Interviewer: The target is ribosomal silencing factor RsfS from Silvanigrellales: MNANTMKTTITVGDKELSHEDLAMLAIAVALDKKAVRPTAMDLRSVGAFTELFSIVSASNPRQVYAVAEAIRQFFKSRLGIMPVSVDGLESCTWVLIDYGFLFVHVFQEPTRELYQLEQLWSKAHIIPVSEEKCQELYQEVVENTNTVLSGESEFSQNSMA

The starting nanobody is: QVQLQESGGGLVQAGGSLRLSCAASGNISSSSVLGWYRQAPGKEREFVAGILKRVISYADSVKGRFTISRDNAKNTVYLQMNSLKPEDTAVYYCAAAQPSNGGKYWGQGTQVTVSS

Folding the sequences together gives this model.
């Protein structure tokens, strides 16, 4: 069990992010890379496990790769979160990024239709996805992390932006 | 490339138990979705149970009676079927889908017959 599966929130700058926020953030990054059909599912509602799913579609393997890598890089650089595992990057018809508490699925659309992964957990609570609110969350995280990422400035000493 | 072989089916009286096994040959990822489906004569194949790593799902008709599990060291998925009913009579199929090679694979099926 890694540290990501034991936490209920992640602190970034002065903002606390829930696991639901992280599921939305993965979607927000994917939408920025022009993924479509975002779905967020709360599997906690149908079992004892603590996992959430973020599921998006891309049009071709190159876009699947770009989306998956953008999510991984954003989570690493902005949030300090590394996945437990990543699978599927060789073919990029379905990439699964396992963050412990969150599974991010990036599908090429025909593969998503073939597997119909959502239907396996059809009783799970669907978390509403608003693209506008995803954009707002994305921008808030970027703003709260820019002073840290721009160098060793006085981030902890003052709020210079 | 991946081959799936079910075993453990048979004839059992209502209220009885069976344990199905599905052995996978070839390279199967621990990130694969493994599942059990069933098909009664004249009906469409329906989902029974599935597992993706630690996340499990059951069809409503079997919840509380059936248990899916996997042994990654043996590349095997199991279906423990308890409190069997005549309506559970079907051919049971193992299925796998995995990110690493994008394929969906089916076994040949094993017959389960539950008599009253």
């Amino acid at each position: 069990m890694n540290a990501n599966t034991m936490k209920t929130t992640i602190t970034v700058g002065d903002k606390e992010l829930s696991h639901e926020d992280l599921a939305m953030l993965a979607i927000a990054v994917a939408l920025d890379k022009k993924a479509v059909r975002p779905t967020a599912m709360d599997l906690r509602s149908v079992g004892a496990f603590t996992e959430l799913f973020s599921i998006v579609s891309a049009s071709n393997p190159r876009q699947v790769y770009a989306v998956a890598e953008a999510i991984r890089q954003f989570f690493k650089s902005r949030l300090g979160i590394m996945p437990v595992s990543v699978d599927g990057l060789e073919s990029c018809t379905w990439v699964l990024i396992d963050y412990g508490f969150l599974f991010v699925h990036v599908f090429q659309e025909p593969t998503r239709e073939l597997y119909q992964l959502e239907q396996l957990w059809s009783k799970a609570h669907i978390i509403p996805v608003s693209e506008e609110k995803c954009q707002e969350l994305y921008q808030e995280v970027v703003e709260n992390t820019n002073t840290v990422l721009s160098g060793e400035s006085e981030f902890s000493q003052n709020s210079m932006a | 490339q991946v081959q799936l072989q079910e075993s453990g089916g048979g004839l059992v009286q209502a209220g009885g138990s069976l344990r199905l096994s599905c052995a996978a040959s070839g390279n199967i990822s621990s990130s694969s979705v493994l599942g059990w489906y069933r098909q009664a004569p004249g009906k469409e194949r329906e989902f029974v149970a599935g597992i993706l790593k630690r996340v499990i799902s059951y069809a409503d008709s079997v919840k509380g009676r059936f248990t899916i599990s996997r042994d990654n060291a043996k590349n095997t998925v199991y279906l423990q079927m308890n409190s069997l009913k005549p309506e559970d009579t079907a051919v049971y199929y193992c299925a796998a889908a995995q990110p690493s090679n994008g394929g969906k694979y089916w076994g040949q099926g094993t017959q389960v017959t539950v008599s009253s």

How does it sit?

Designer: These structures and binding effects are computed and may be mistaken. Numbering is sequential along each chain. The binder's CDR2 lies against target strand residues Asp98 and Phe103 and reaches target Trp121. CDR1 and CDR3 meet target Asp87, Trp94 and helical Tyr115, while the framework touches target Leu120 and Lys123.

Interviewer: What does L52R/G102R do?

Designer: It is predicted to impair binding severely, and no reliable pose emerges. Binder Leu52 had rested against target Phe103 and Trp121, where a charge may be hard to bury. Arginine could also crowd CDR3 position 102, so either replacement may be responsible.

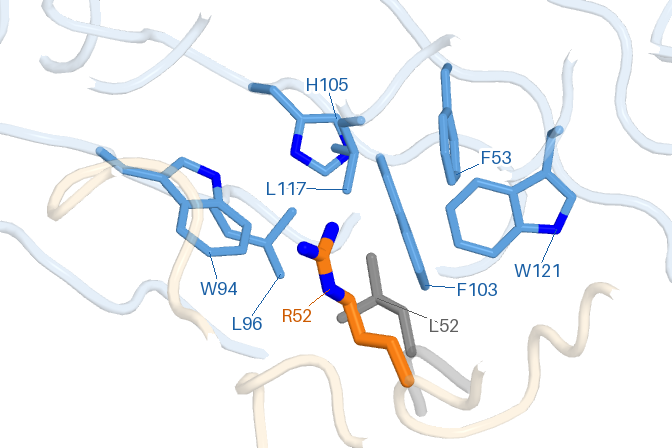
L52R laid onto the earlier pose near target Phe103 and Trp121, with the old side chain gray, the new orange and target residues blue. The close-ups each come from a single predicted structure, whose polar contacts are dashed; the text follows the consensus of the predictions, so the two can differ.

Interviewer: And L52I/P99N?

Designer: This variant comes out behind in the prediction. Binder Ile52 trades target Phe103 for Trp94 and Leu96, while Asn99 adds backbone hydrogen bonds to target Ser91 and Thr93. Binder Arg54 loses its salt bridge to target Glu51. Branching nearer the backbone at 52 may disturb CDR2.

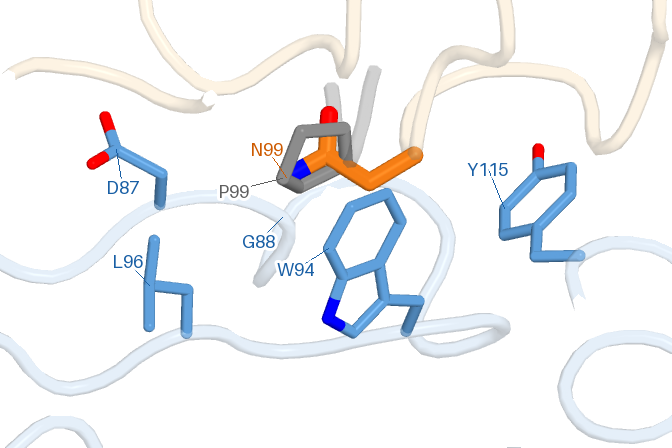
P99N near target Asp87, Gly88 and Trp94.

Interviewer: What about Q98L/P99N, both in CDR3?

Designer: It is more likely to bind, by the model, and becomes the baseline. Binder Asn99 keeps proline's packing against target Asp87 and Trp94 and adds hydrogen bonds to the backbone of target Gly88 and Trp94. Binder Leu98 bonds to target Tyr115 through its backbone, where glutamine hardly made contact. Together they may anchor the loop better.

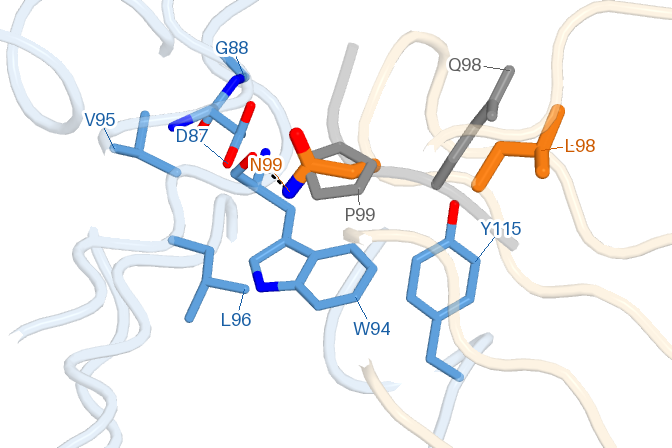
Q98L/P99N near target Gly88, Trp94 and Tyr115.

Interviewer: How does S31K/R54I compare?

Designer: It falls far behind in the prediction, without a dependable pose. Binder Ser31 had hydrogen-bonded to target Asp87, and Arg54 had formed salt bridges with target Glu51 and Asp98. Isoleucine cannot pair with those acids, though the CDR1 lysine may contribute too.

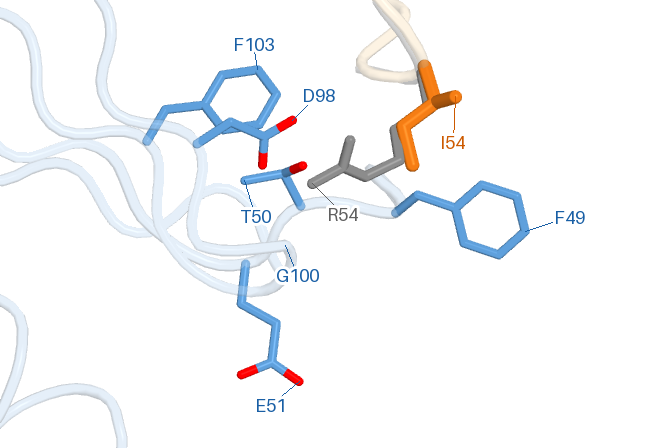
R54I near target Glu51, Asp98 and Gly100.

Interviewer: And S31V/L52V?

Designer: The model makes it much less likely to bind. The pose shifts, and binder Val31 has no stable contact. The shorter Val52 touches target Phe49, Leu96 and Phe103, but binder Val55 leaves target Trp121 and Ser57 loses its bond to target Leu120. CDR2 appears to be seated less well.

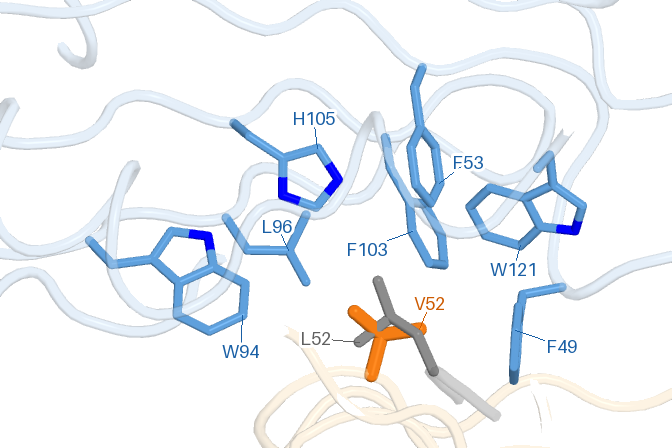
L52V near target Phe49, Leu96 and Phe103.

Interviewer: What happens with S57E/S100L?

Designer: Predicted binding is greatly impaired. In CDR2, Glu57 still touches target Trp121 but lacks serine's hydrogen bond to the backbone of target Leu120. In CDR3, Leu100 loses the backbone bond to target Ser91 and finds no lasting partner. Losing attachments in both loops may explain the drop.

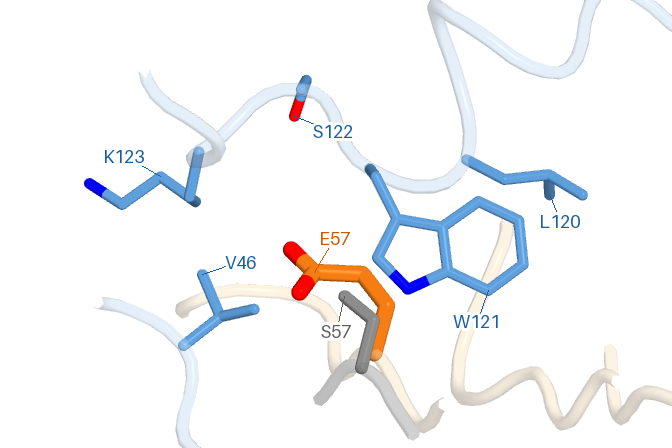
S57E near target Leu120, Trp121 and Lys123.

Interviewer: What about L52I/L98V?

Designer: It trails the baseline in the prediction. Binder Val98 preserves the backbone bond to target Tyr115, while Ile52 again leaves target Phe103 for Trp94, Leu96 and Trp121. Both Ile52 variants lose ground, suggesting that leucine's shape fits better, although neither isolates it.

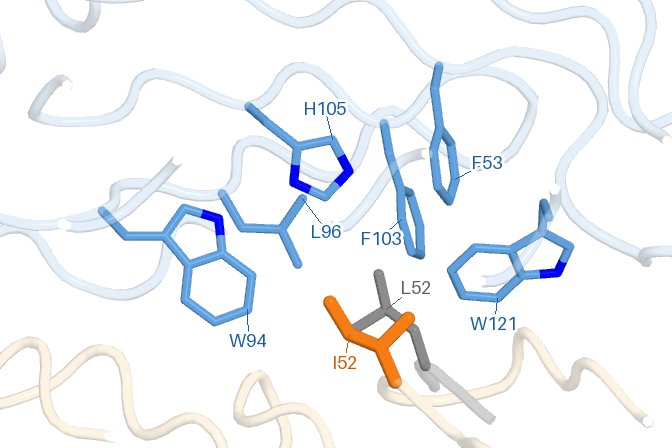
L52I near target Trp94, Leu96, Phe103 and Trp121.

Interviewer: And S31V/R54L?

Designer: This pair is far less likely to bind, by the model. Binder Val31 touches target Asp87 but has no hydroxyl to bond with it. Binder Leu54 rests on target Phe49, giving up both salt bridges and a hydrogen bond to the backbone of target Gly100. Nonpolar contact seems a poor substitute at this acidic site.

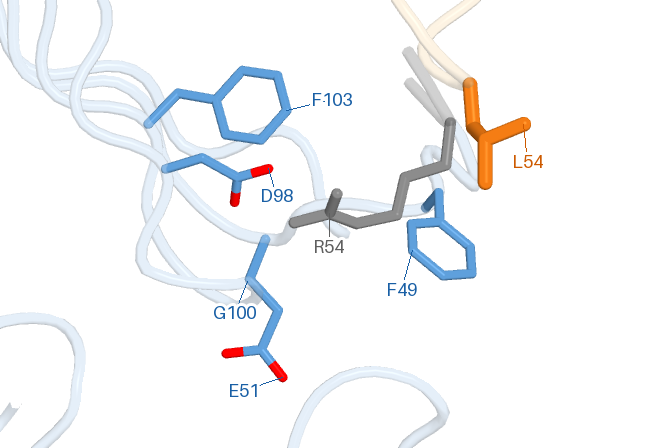
R54L near target Phe49, Glu51 and Asp98.

Interviewer: How does S31A/S57L fare?

Designer: It is predicted to impair binding sharply. Binder Ala31 keeps only packing against target Asp87. Binder Leu57 reaches target Val46 and stays on Trp121, but cannot hydrogen-bond to the target's Leu120 backbone. The added packing apparently fails to make up for two lost hydroxyls.

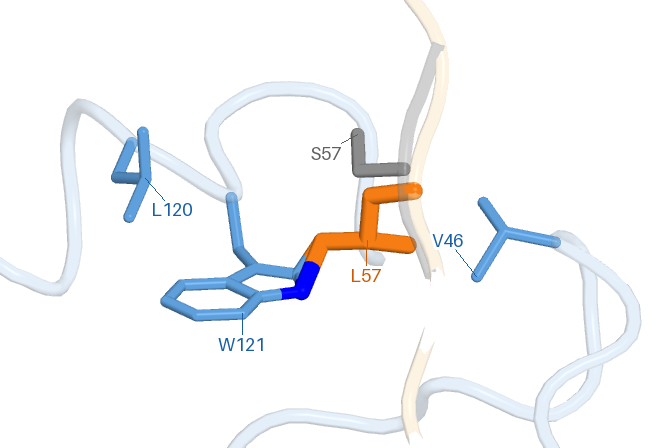
S57L near target Val46, Leu120 and Trp121.

Interviewer: And S31V/N99L?

Designer: The prediction puts it far behind. Binder Val31 again cannot bond to target Asp87. Binder Leu99 still lies against target Trp94 but loses the hydrogen bonds to the target's Gly88 and Trp94 backbone. Leucine is about asparagine's size, so the missing amide probably matters, though both replacements remove polar contacts.

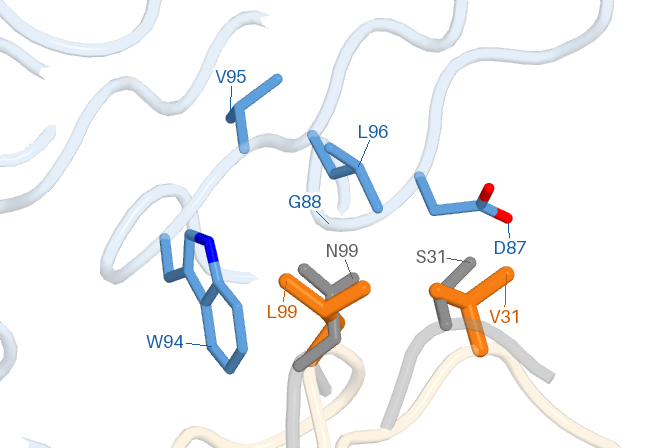
S31V/N99L near target Asp87, Gly88 and Trp94.

Interviewer: What about K53L/V55T, both in CDR2?

Designer: By the model, it is less likely to bind. Binder Leu53 stays on target Phe103 but loses lysine's hydrogen bond to target Ser85 and salt bridge to Asp98. Binder Thr55 gains a bond to target Thr50 while leaving Glu51 and Phe103. The lost charge and reduced packing could both count.

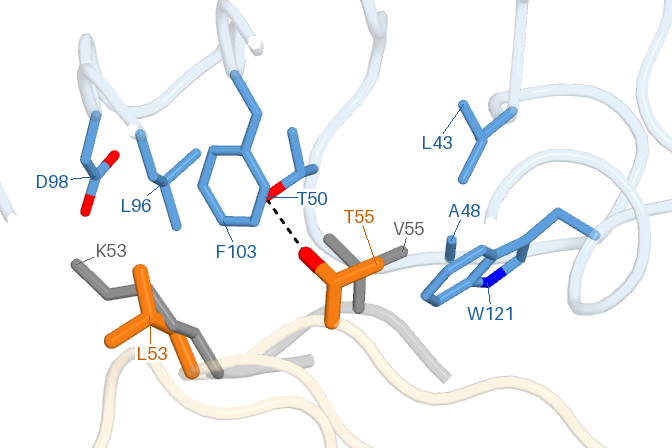
K53L/V55T near target Thr50, Asp98 and Phe103.

Interviewer: And V33I/N101P?

Designer: It comes out ahead in the prediction and is the new baseline. In CDR1, Val33 had touched only target Trp94 in the outgoing baseline; the longer Ile33 also reaches target Leu117 and Leu120, plausibly filling a hydrophobic gap. Binder Pro101 only grazes target Ser91, but may stiffen CDR3, where Ser100 now bonds to that residue through its side chain.

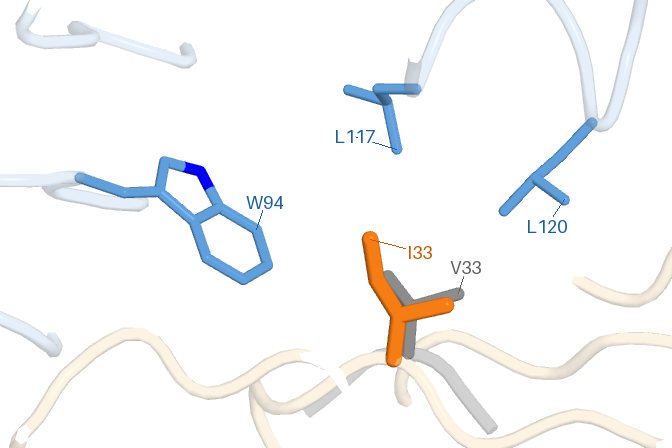
V33I near target Trp94, Leu117 and Leu120.

Interviewer: What does S32D/A97L do?

Designer: It is predicted to improve binding, so both replacements are carried forward. Binder Leu97 offers target Tyr115 more nonpolar surface than alanine did, while Asp32 makes no consistent contact. Binder Leu52 and Lys53 gain packing against target Leu96, and Lys53 forms a salt bridge with target Asp87. Binder Ser31 loses its hydrogen bond to that acid, so this bond alone seems unlikely to explain the earlier losses.

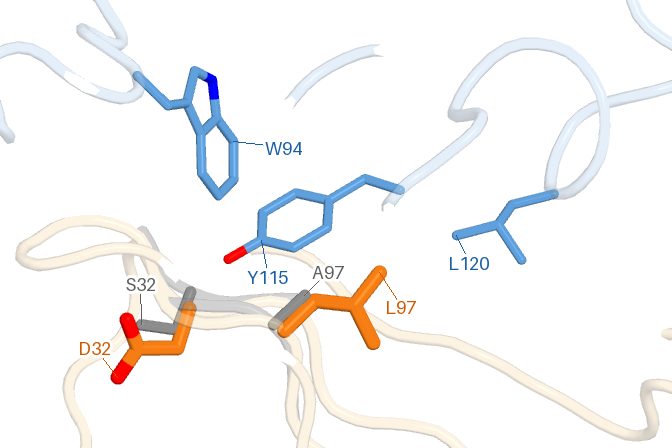
S32D/A97L near target Trp94, Tyr115 and Leu120.

Interviewer: How about R54S/S57Y?

Designer: This variant lands behind the baseline in the prediction. Binder Ser54 is too short to retain arginine's bonds to target Thr50, Asp98 and Gly100. Binder Tyr57 spreads over target Val46, Trp121 and Lys123, exchanging a bond to the target's Leu120 backbone for one to Lys123. Those gains seem not to cover the losses.

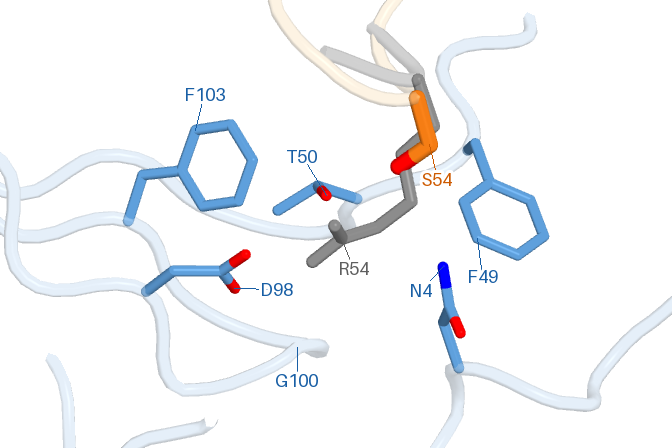
R54S near target Phe49, Thr50 and Asp98.

Interviewer: And I33V/N99P?

Designer: Restoring these two starting residues is predicted to impair binding heavily. Binder Val33 no longer reaches target Leu120. Binder Pro99 retains packing on target Trp94 and a backbone bond to Thr93, but loses the amide's hydrogen bonds. That supports keeping isoleucine and asparagine, without separating their contributions.

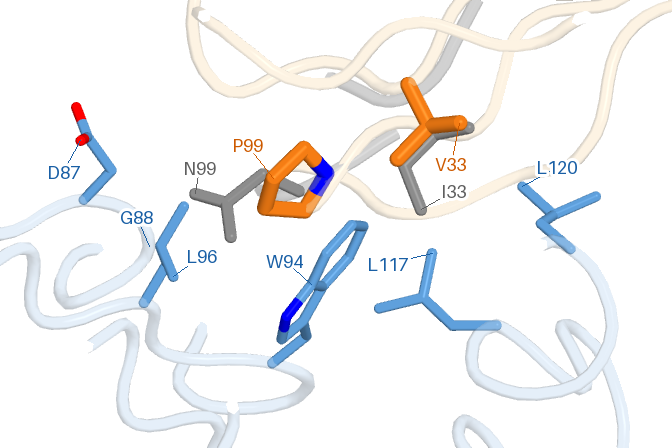
I33V/N99P near target Gly88, Trp94 and Leu120.

Interviewer: Which design is best overall?

Designer: The one carrying S32D/V33I/A97L/Q98L/P99N/N101P. It has a confidently modelled interface and is far more likely to bind than the start, by the model. Its sequence is: QVQLQESGGGLVQAGGSLRLSCAASGNISSSDILGWYRQAPGKEREFVAGILKRVISYADSVKGRFTISRDNAKNTVYLQMNSLKPEDTAVYYCAALLNSPGGKYWGQGTQVTVSS

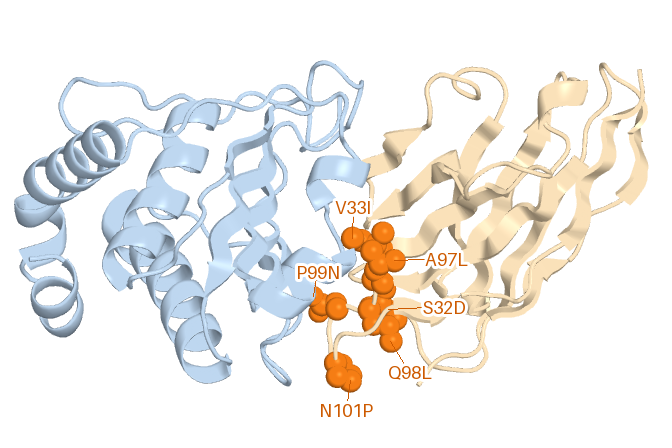
The final complex, with the target pale blue, the binder pale orange and side chains that differ from the start as orange spheres.

Interviewer: What does this target want from a binder?

Designer: The predictions favor hydrophobic packing bordered by well-placed polar groups. For packing, they favor binder Ile33 against target Trp94, Leu117 and Leu120, binder Leu52 and Val55 around target Phe103, and binder Leu97 on target Tyr115.

For polar contacts, they favor positively charged binder Lys53 and Arg54 facing target Asp98, with the lysine also reaching target Asp87. Binder Ser57 and Asn99 supply compact side chains that hydrogen-bond to the target's backbone, at Leu120 and at Gly88 and Trp94 respectively. Binder Ser31 is also worth keeping, since every variant replacing it falls far behind.

They disfavor removing CDR2's positive charges, enlarging binder position 57, making 99 nonpolar, or putting arginine, isoleucine or valine at 52. All replacements come in pairs, so each single-position preference remains an inference.